Mutating a nanobody against a transglutaminase-like protein

The target is a transglutaminase-like domain-containing protein from Betaproteobacteria.

Target sequence: MRNGLWQGTLLLCLGLFAVAAGAQERVVVCYNYGCQSTATVSFSKRQLAEVRDLLDDALNAAHERELIAVVIGRLLGWAGKQSPIRADRGGNYADEGIHGAMDCIDHATTTTRLLNMLARRGWLHWHRVLEPQVRTRVLIFDHWSAVIEEVPKAPFRDDDPLTSKHYVVDSWFYDNGQPAVVMPLDDWLDWEGPNVEHVEHE

Starting nanobody, numbered sequentially along the chain: QVQLQESGGGLVQAGGSLRLSCAASGSTVSKHIITWYRQAPGKQREWVATMTYRGSTLYASSVEGRFTLSRDNAKNTVYLQMNSLKPEDTAVYYCNLAKNYKQYWGQGTQVTVSS

This is the structural model for those sequences.
Amino acid sequence: MRNGLWQGTLLLCLGLFAVAAGAQERVVVCYNYGCQSTATVSFSKRQLAEVRDLLDDALNAAHERELIAVVIGRLLGWAGKQSPIRADRGGNYADEGIHGAMDCIDHATTTTRLLNMLARRGWLHWHRVLEPQVRTRVLIFDHWSAVIEEVPKAPFRDDDPLTSKHYVVDSWFYDNGQPAVVMPLDDWLDWEGPNVEHVEHE
Amino acid sequence: QVQLQESGGGLVQAGGSLRLSCAASGSTVSKHIITWYRQAPGKQREWVATMTYRGSTLYASSVEGRFTLSRDNAKNTVYLQMNSLKPEDTAVYYCNLAKNYKQYWGQGTQVTVSS
């Protein structure tokens, strides 16, 4: 009597957890500007293992931010092979009307969903995912991005301003498959980072 | 400032080999992610291979088993050994280094694989 109840409960719990841990991942991506269209993409166990192994190589928060840039690029590249977003080109303000093109809202929404997937799987060790943020120039030009916050694992070195531990993960600038831009939110709000002029090619 | 110089491209027959080099100045390759990309005419730039901080390497499925990354820290250089080359590998190959929230690109080196 006592052994049957404990054995049955243990087996059920183990079986359920094992099956759930092995499932592939599905994520909804946005496109056609302003998330007017969506598609569901799948990531295989092999693709997810590559992402986990990359992120596990980080030794600190700065490493994790650089790896997040690469990982978001890889995930969007795989999503492009499964959806119309293969048509998206980085940093293009004038591709509205092209099926599969993504504006900054599409990128911010989609990249936040990808980051939340990584967080739910426990693969972000130094950051948590925040709601997207917007920057505005001259009251009429808005640009949105996903945002992460560094979560300290050790005693603080200094007291930083509210946004000093916040970073954008801005996937709009480059083609799918290329690394996202990850930079301090304060700098991004001041319109730092890659611009339409591409100054990093100097 | 960070500068990257690719070299080692050229014309080679299918089945041949080339070794690309990415020499860095202004930054240490072992402290950053180094990635090779390639771009064929009329196509988007595509990821080829990445070397991470601990020297772990990842490859695109189209090149896995044929391409090998290595690093010489004394020369501050990352290498892409390309074996069993195919006409589909024809592209300009670019090295990328991420530092201080900027992406640094080399000028690219042309690889042409003839039938």

Every structure and outcome here comes from a model's prediction, not from an experiment.

1. The first candidate combines binder mutations T35F, L58I and K99M. Beforehand, T35 has no steady partner, L58 rests on target L54, and K99 grazes target E66. Predicted affinity rises sharply, and this becomes the working design. In a shifted pose, F35 meets target V70 and P179, I58 adds target E50 and R74, and M99 still only grazes. The ring plausibly covers an unused hydrophobic patch, though the gain belongs to the mutations as a set.

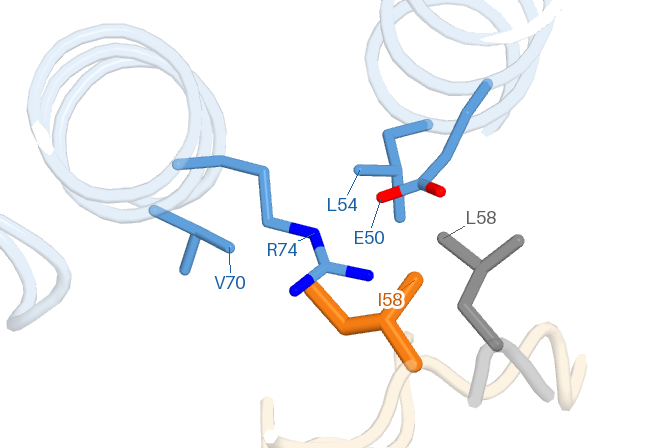
L58I beside target E50, L54, V70 and R74, with the old side chain gray, the new one orange and target residues blue. Each close-up shows one of several predicted models, with close polar atoms joined by dashes; the discussion ignores those that don't recur across predictions.

2. Next come Y53L, R54Y and Y101R. Binder Y53 lies against target H63 and L67 and hydrogen-bonds to E66, R54 touches target D57, and Y101 covers target M183 and P184. The candidate is far less likely to bind, by the model. No reliable pose emerges, so contacts cannot show which mutation is responsible.

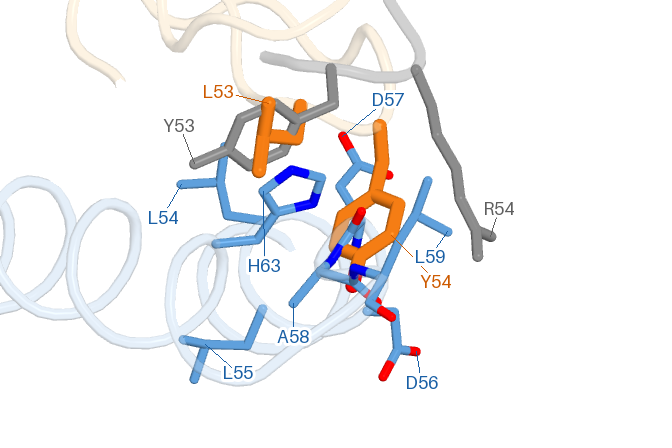
Y53L and R54Y overlaid on the earlier pose, near target D57, L59 and H63.

3. R54M alone replaces the CDR2 arginine that sits against target D57. It comes out far behind in the prediction, and the model cannot place the binder with confidence. Methionine is long and flexible but neutral, which suggests that positive charge matters beside the target's acidic D56 and D57.

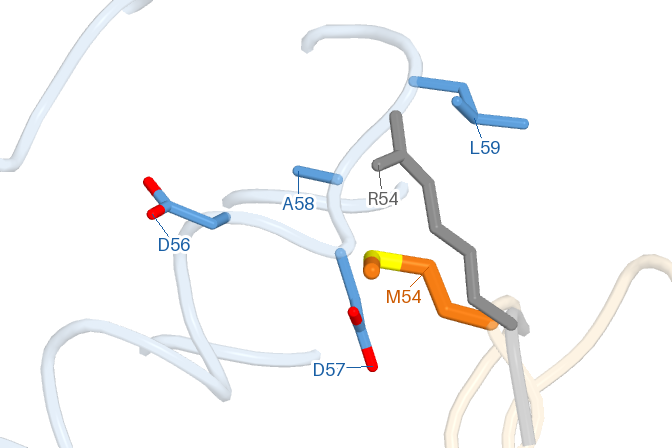
R54M overlaid on the earlier pose, near target D56, D57 and L59.

4. F35P changes the CDR1 residue lying on target V70 and P179. Predicted affinity falls steeply. The binder adopts a different pose, with P35 only brushing target V70. Lost hydrophobic contact is a likely cause, and proline may also distort the backbone.

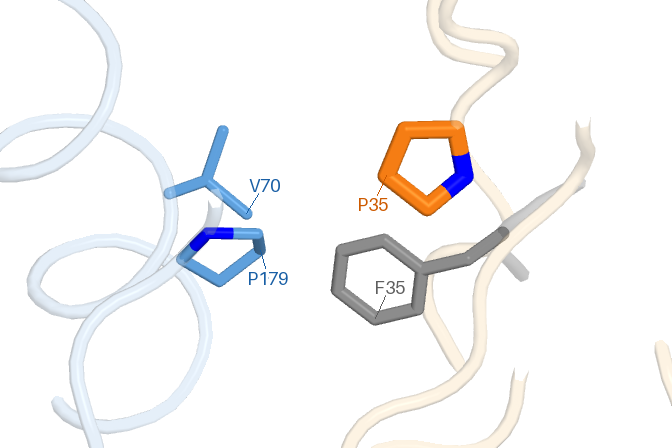
F35P with target V70 and P179.

5. This candidate pairs R54N with I58F. In the working design, R54 contacts target D57, while I58 sits among target E50, L54 and R74. The pair is expected to hurt badly, and yields no dependable pose. Losing the charge at 54 could be enough, so the effect of a ring at 58 stays unknown.

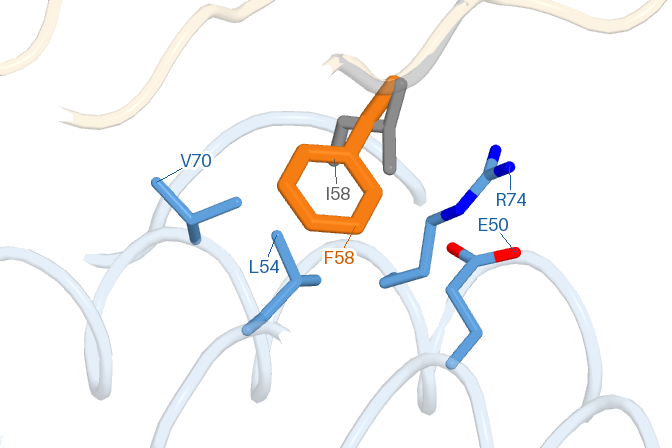
I58F overlaid on the earlier pose, among target E50, L54, V70 and R74.

6. Y53D puts an acid in place of the tyrosine that touches target H63 and L67 and hydrogen-bonds to E66. By the model, binding becomes much less likely. There is no trustworthy pose to inspect, but aspartate removes the ring and would probably be repelled by target D57 and E66.

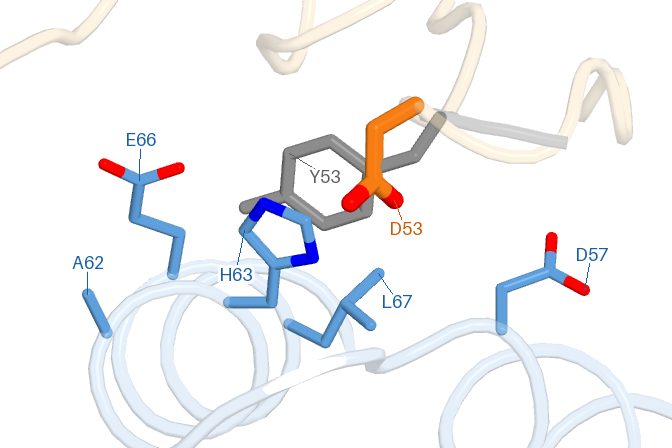
Y53D overlaid on the earlier pose, near target D57, H63, E66 and L67.

7. F35T and I58L restore starting residues, alongside Y53F. F35 currently touches target V70 and P179, I58 target E50, L54 and R74, and Y53 target H63, E66 and L67. The candidate comes out behind in the prediction. The pose shifts, T35 finds no steady contact, and L58 keeps only target L54, while F53 retains the tyrosine's neighbours without its hydrogen bond. Thinner packing at 35 and 58 is the likeliest cost.

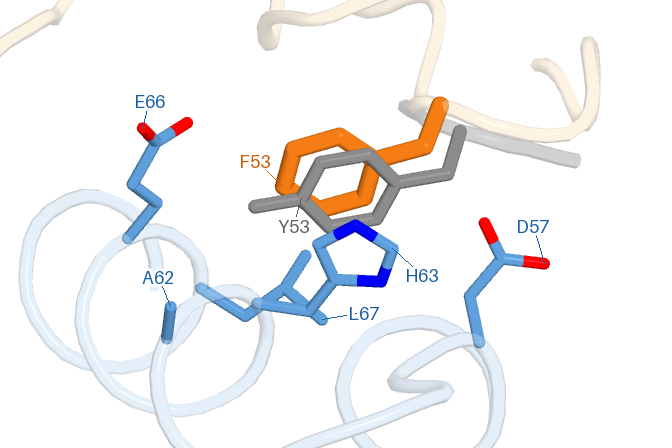
Y53F with target H63, E66 and L67.

8. I33V, F35L and Y101F are tried together. Binder I33 leans on target E66 and L67, F35 on target V70 and P179, and Y101 on target M183 and P184. Predicted affinity falls. V33 keeps target L67 and makes a backbone hydrogen bond to E66, F101 adds target Y167 and V182, and L35 no longer reaches target P179. The smaller CDR1 side chains may outweigh the wider contact at 101.

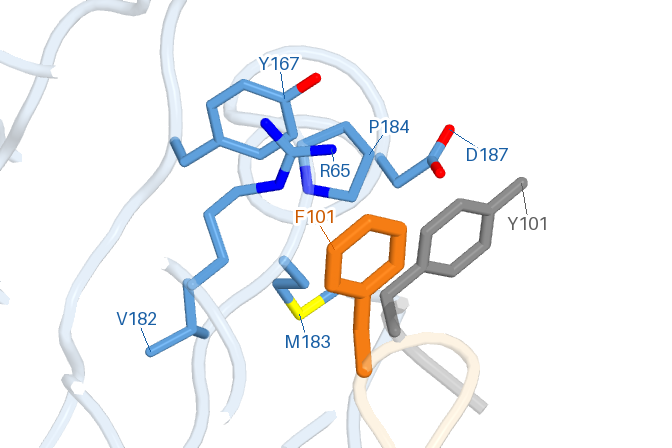
Y101F with target Y167, V182, M183 and P184.

9. R54W exchanges the arginine at target D57 for a large aromatic. The prediction puts it far behind, without a credible pose. Added surface apparently cannot stand in for positive charge here.

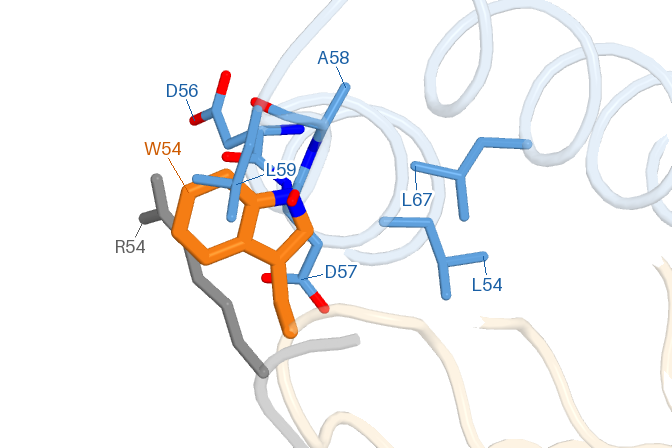
R54W overlaid on the earlier pose, near target D56, D57 and L59.

10. T52M alters a CDR2 threonine that hydrogen-bonds to target D57 and nestles against D57 and L67. The mutation is expected to hurt severely, and the binder's placement becomes uncertain. Methionine lacks the hydroxyl and may be too long for this space.

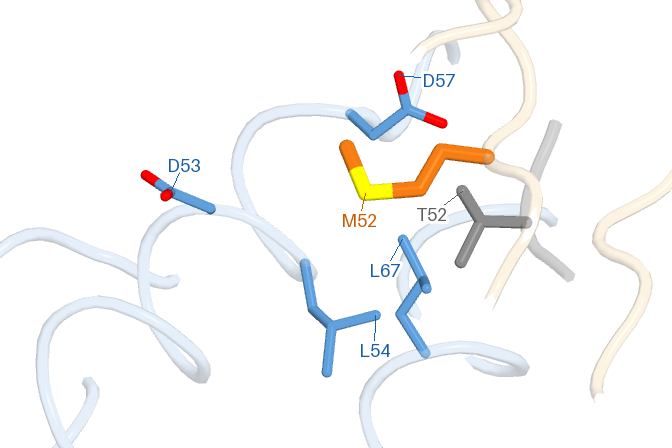
T52M with target L54, D57 and L67.

11. T52V and R54K both change residues that contact target D57, with T52 supplying a hydrogen bond and also touching target L67. The candidate is less likely to bind, by the model. V52 keeps the packing but not the bond, and binder S56 and Y59 lose their hydrogen bonds too. K54 bonds to the backbone of target D56 and, through its own backbone, to D57. The surviving pose fits a need for charge at 54, while the missing hydroxyl may explain the decline.

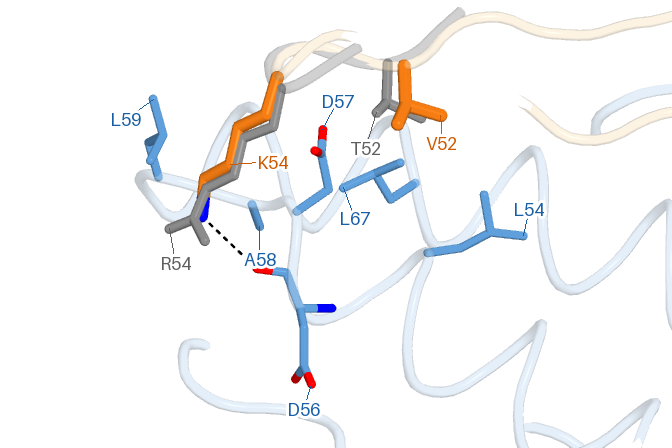
R54K and T52V with target D56, D57, L59 and L67.

12. Y101W enlarges the CDR3 ring resting on target M183 and P184. Predicted affinity rises, and the mutation joins the working design. W101 keeps target M183 and reaches E192, G193 and P194. Elsewhere, binder M99 gains target V70 and Y53 leaves target H63. The broader ring probably covers the surface around target M183 more fully.

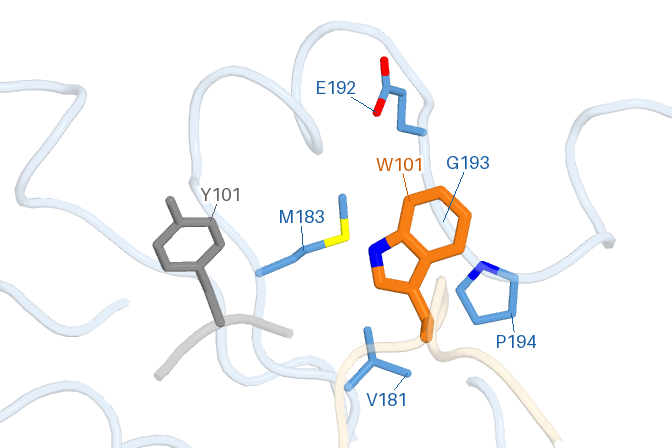
Y101W, with the old binder overlaid on the new pose, near target M183, E192, G193 and P194.

13. H32Y comes with Y53F. Binder H32 has no steady contact, and Y53 now lies against target D57 and L59. This candidate comes out ahead in the prediction, and both mutations are carried forward. The pose shifts, seating F53 on target H63, E66 and L67, while Y32 has no steady partner. A less polar ring may suit that helix face, but an indirect effect of Y32 cannot be excluded.

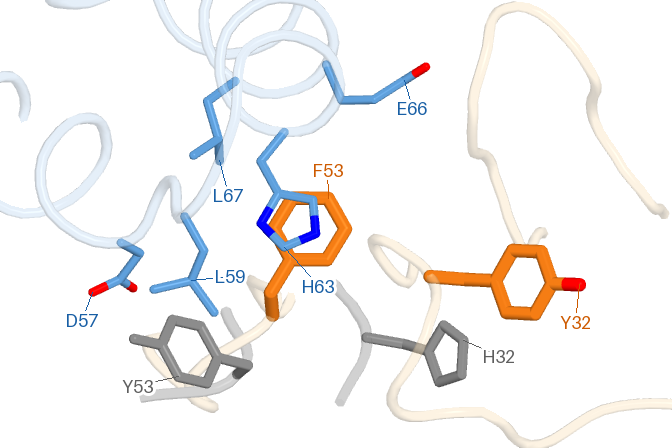
Y53F and H32Y with target D57, L59, H63, E66 and L67.

14. N100D and W101Y change neighbours in CDR3. Both old residues hydrogen-bond to target E66 through their backbones, and W101 now covers target Y167, M183 and P184. Predicted affinity is essentially unchanged, so the working design stays. Those contacts all persist, and D100 adds a salt bridge to target R65. The bridge may be worth little, or it may offset a cost from the smaller ring.

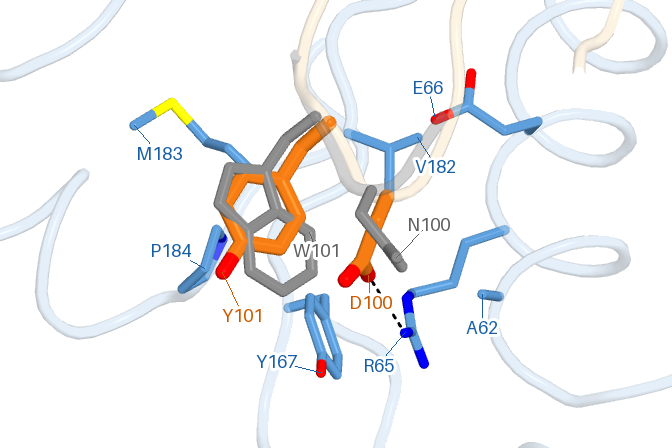
W101Y and N100D with target R65, E66, Y167, M183 and P184.

15. The next set is I33V, R54L and S56N. Binder I33 touches target E66, R54 rests on target D57, and S56 hydrogen-bonds to that same aspartate. The model finds binding far less likely and settles on no clear pose. This matches the other uncharged replacements at 54, although the accompanying mutations may contribute.

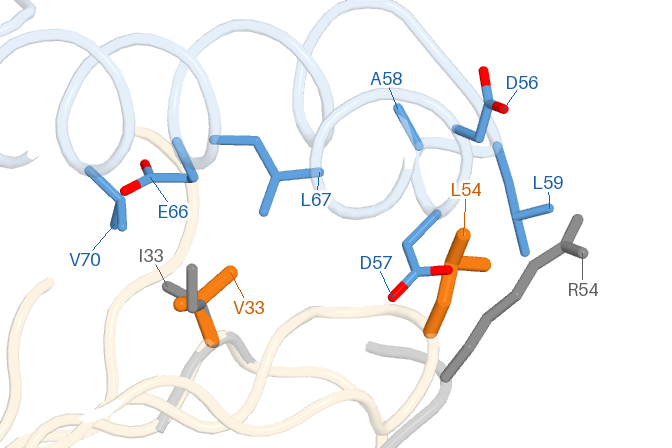
I33V and R54L overlaid on the earlier pose, near target D57, E66 and L67.

16. I33V by itself shortens the side chain against target E66. It is expected to hurt. V33 keeps that contact and N100 gains a hydrogen bond to target R65, but F35 loses target P179 and F53 loses target E66 and L67. Isoleucine's extra carbon may help keep the nearby rings seated.

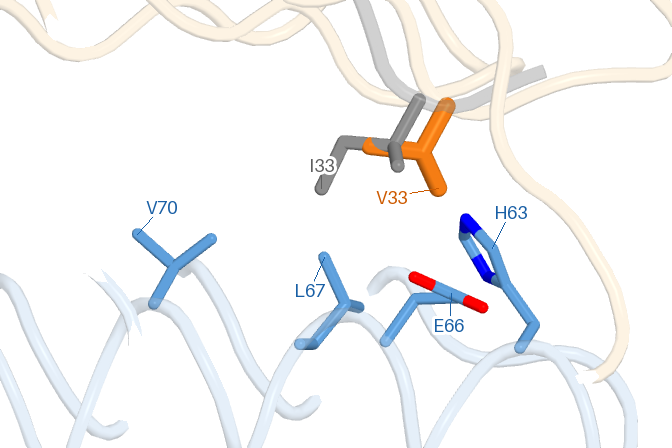
I33V with target H63, E66, L67 and V70.

17. Y59Q and N100V replace residues whose backbones hydrogen-bond to target R74 and E66, respectively. Predicted affinity falls. Q59 keeps its bond, but V100 has no steady contact, and the shifted pose parts F35 from target P179. Valine may reshape CDR3, though the two mutations are not tested separately.

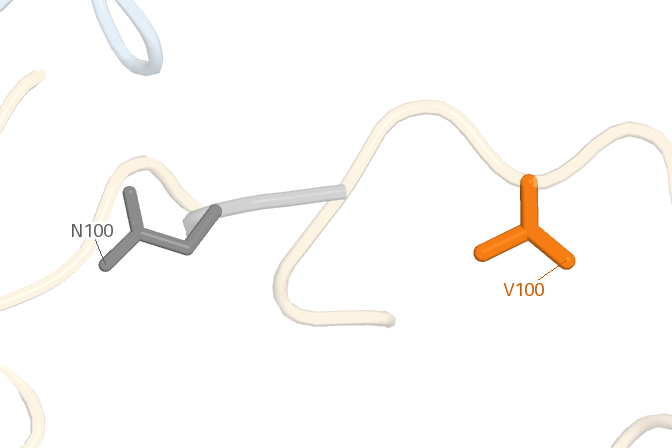
N100V, with the old binder overlaid on the new pose and no target residue near enough to draw.

18. T52I, Y59I and W101S are combined. T52 hydrogen-bonds to target D57, the Y59 backbone bonds to target R74, and W101 lies across target Y167, M183 and P184. The candidate lands far behind in the prediction. I52 adds target L54 but loses the hydrogen bond, as does binder S56, and I59 scarcely reaches target R74. S101 bonds to the backbone of target V182 but gives up Y167 and P184. The new contacts seem a poor trade for the ring and the lost bonds.

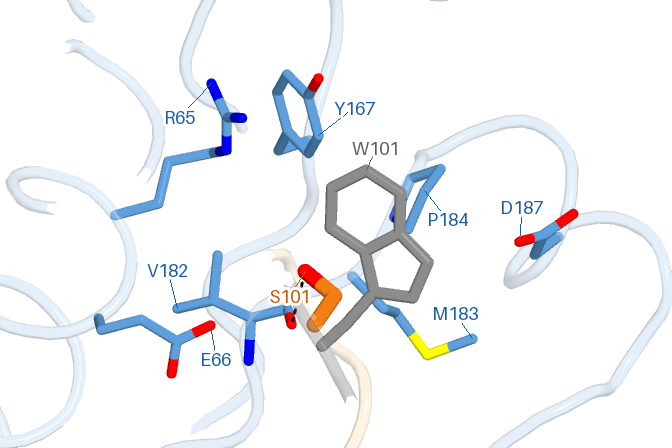
W101S with target E66, Y167, V182, M183 and P184.

The best design overall is candidate 13, which carries H32Y, T35F, Y53F, L58I, K99M and Y101W. By the model, it is far more likely to bind than the starting nanobody, and its interface is predicted with confidence.

Final sequence: QVQLQESGGGLVQAGGSLRLSCAASGSTVSKYIIFWYRQAPGKQREWVATMTFRGSTIYASSVEGRFTLSRDNAKNTVYLQMNSLKPEDTAVYYCNLAMNWKQYWGQGTQVTVSS

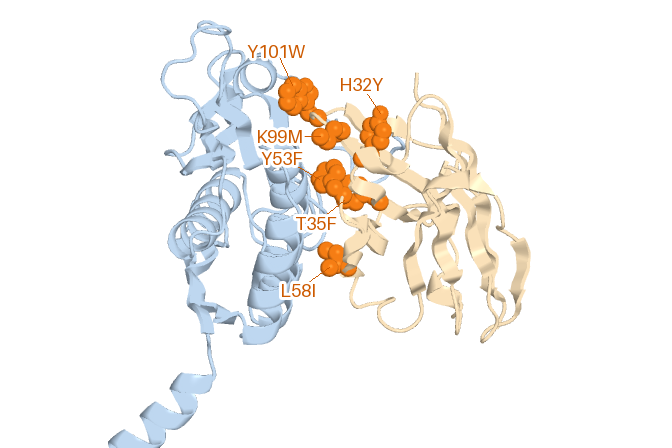
The whole final complex, with the target pale blue, the binder pale orange and side chains that differ from the start as orange spheres.

Around target D57, the predictions favor a polar CDR2: a small hydroxyl-bearing residue at binder 52 and a positive charge at 54, with S56 also hydrogen-bonding to the aspartate. R54 looks modest in the contacts, yet every candidate with a neutral residue there loses its predicted pose.

Elsewhere they favor hydrophobic coverage. That means phenylalanine at binder 35 over target V70 and P179, an aromatic at 53 against target H63, E66 and L67, and a large aromatic at 101 beside target M183, where tryptophan comes out ahead of tyrosine when compared alone. Isoleucine is preferred to valine at binder 33. I58 packs against target E50 and L54, though its own contribution is never isolated, and the backbones of binder 59, 100 and 101 bond to target R74 or E66.

The predictions argue against neutralizing binder 54, putting a long nonpolar chain at 52 or an acid at 53, and shrinking 33 or 35. Nor do they reward every new polar contact: candidates that gain a hydrogen bond while giving up aromatic packing can still come out behind.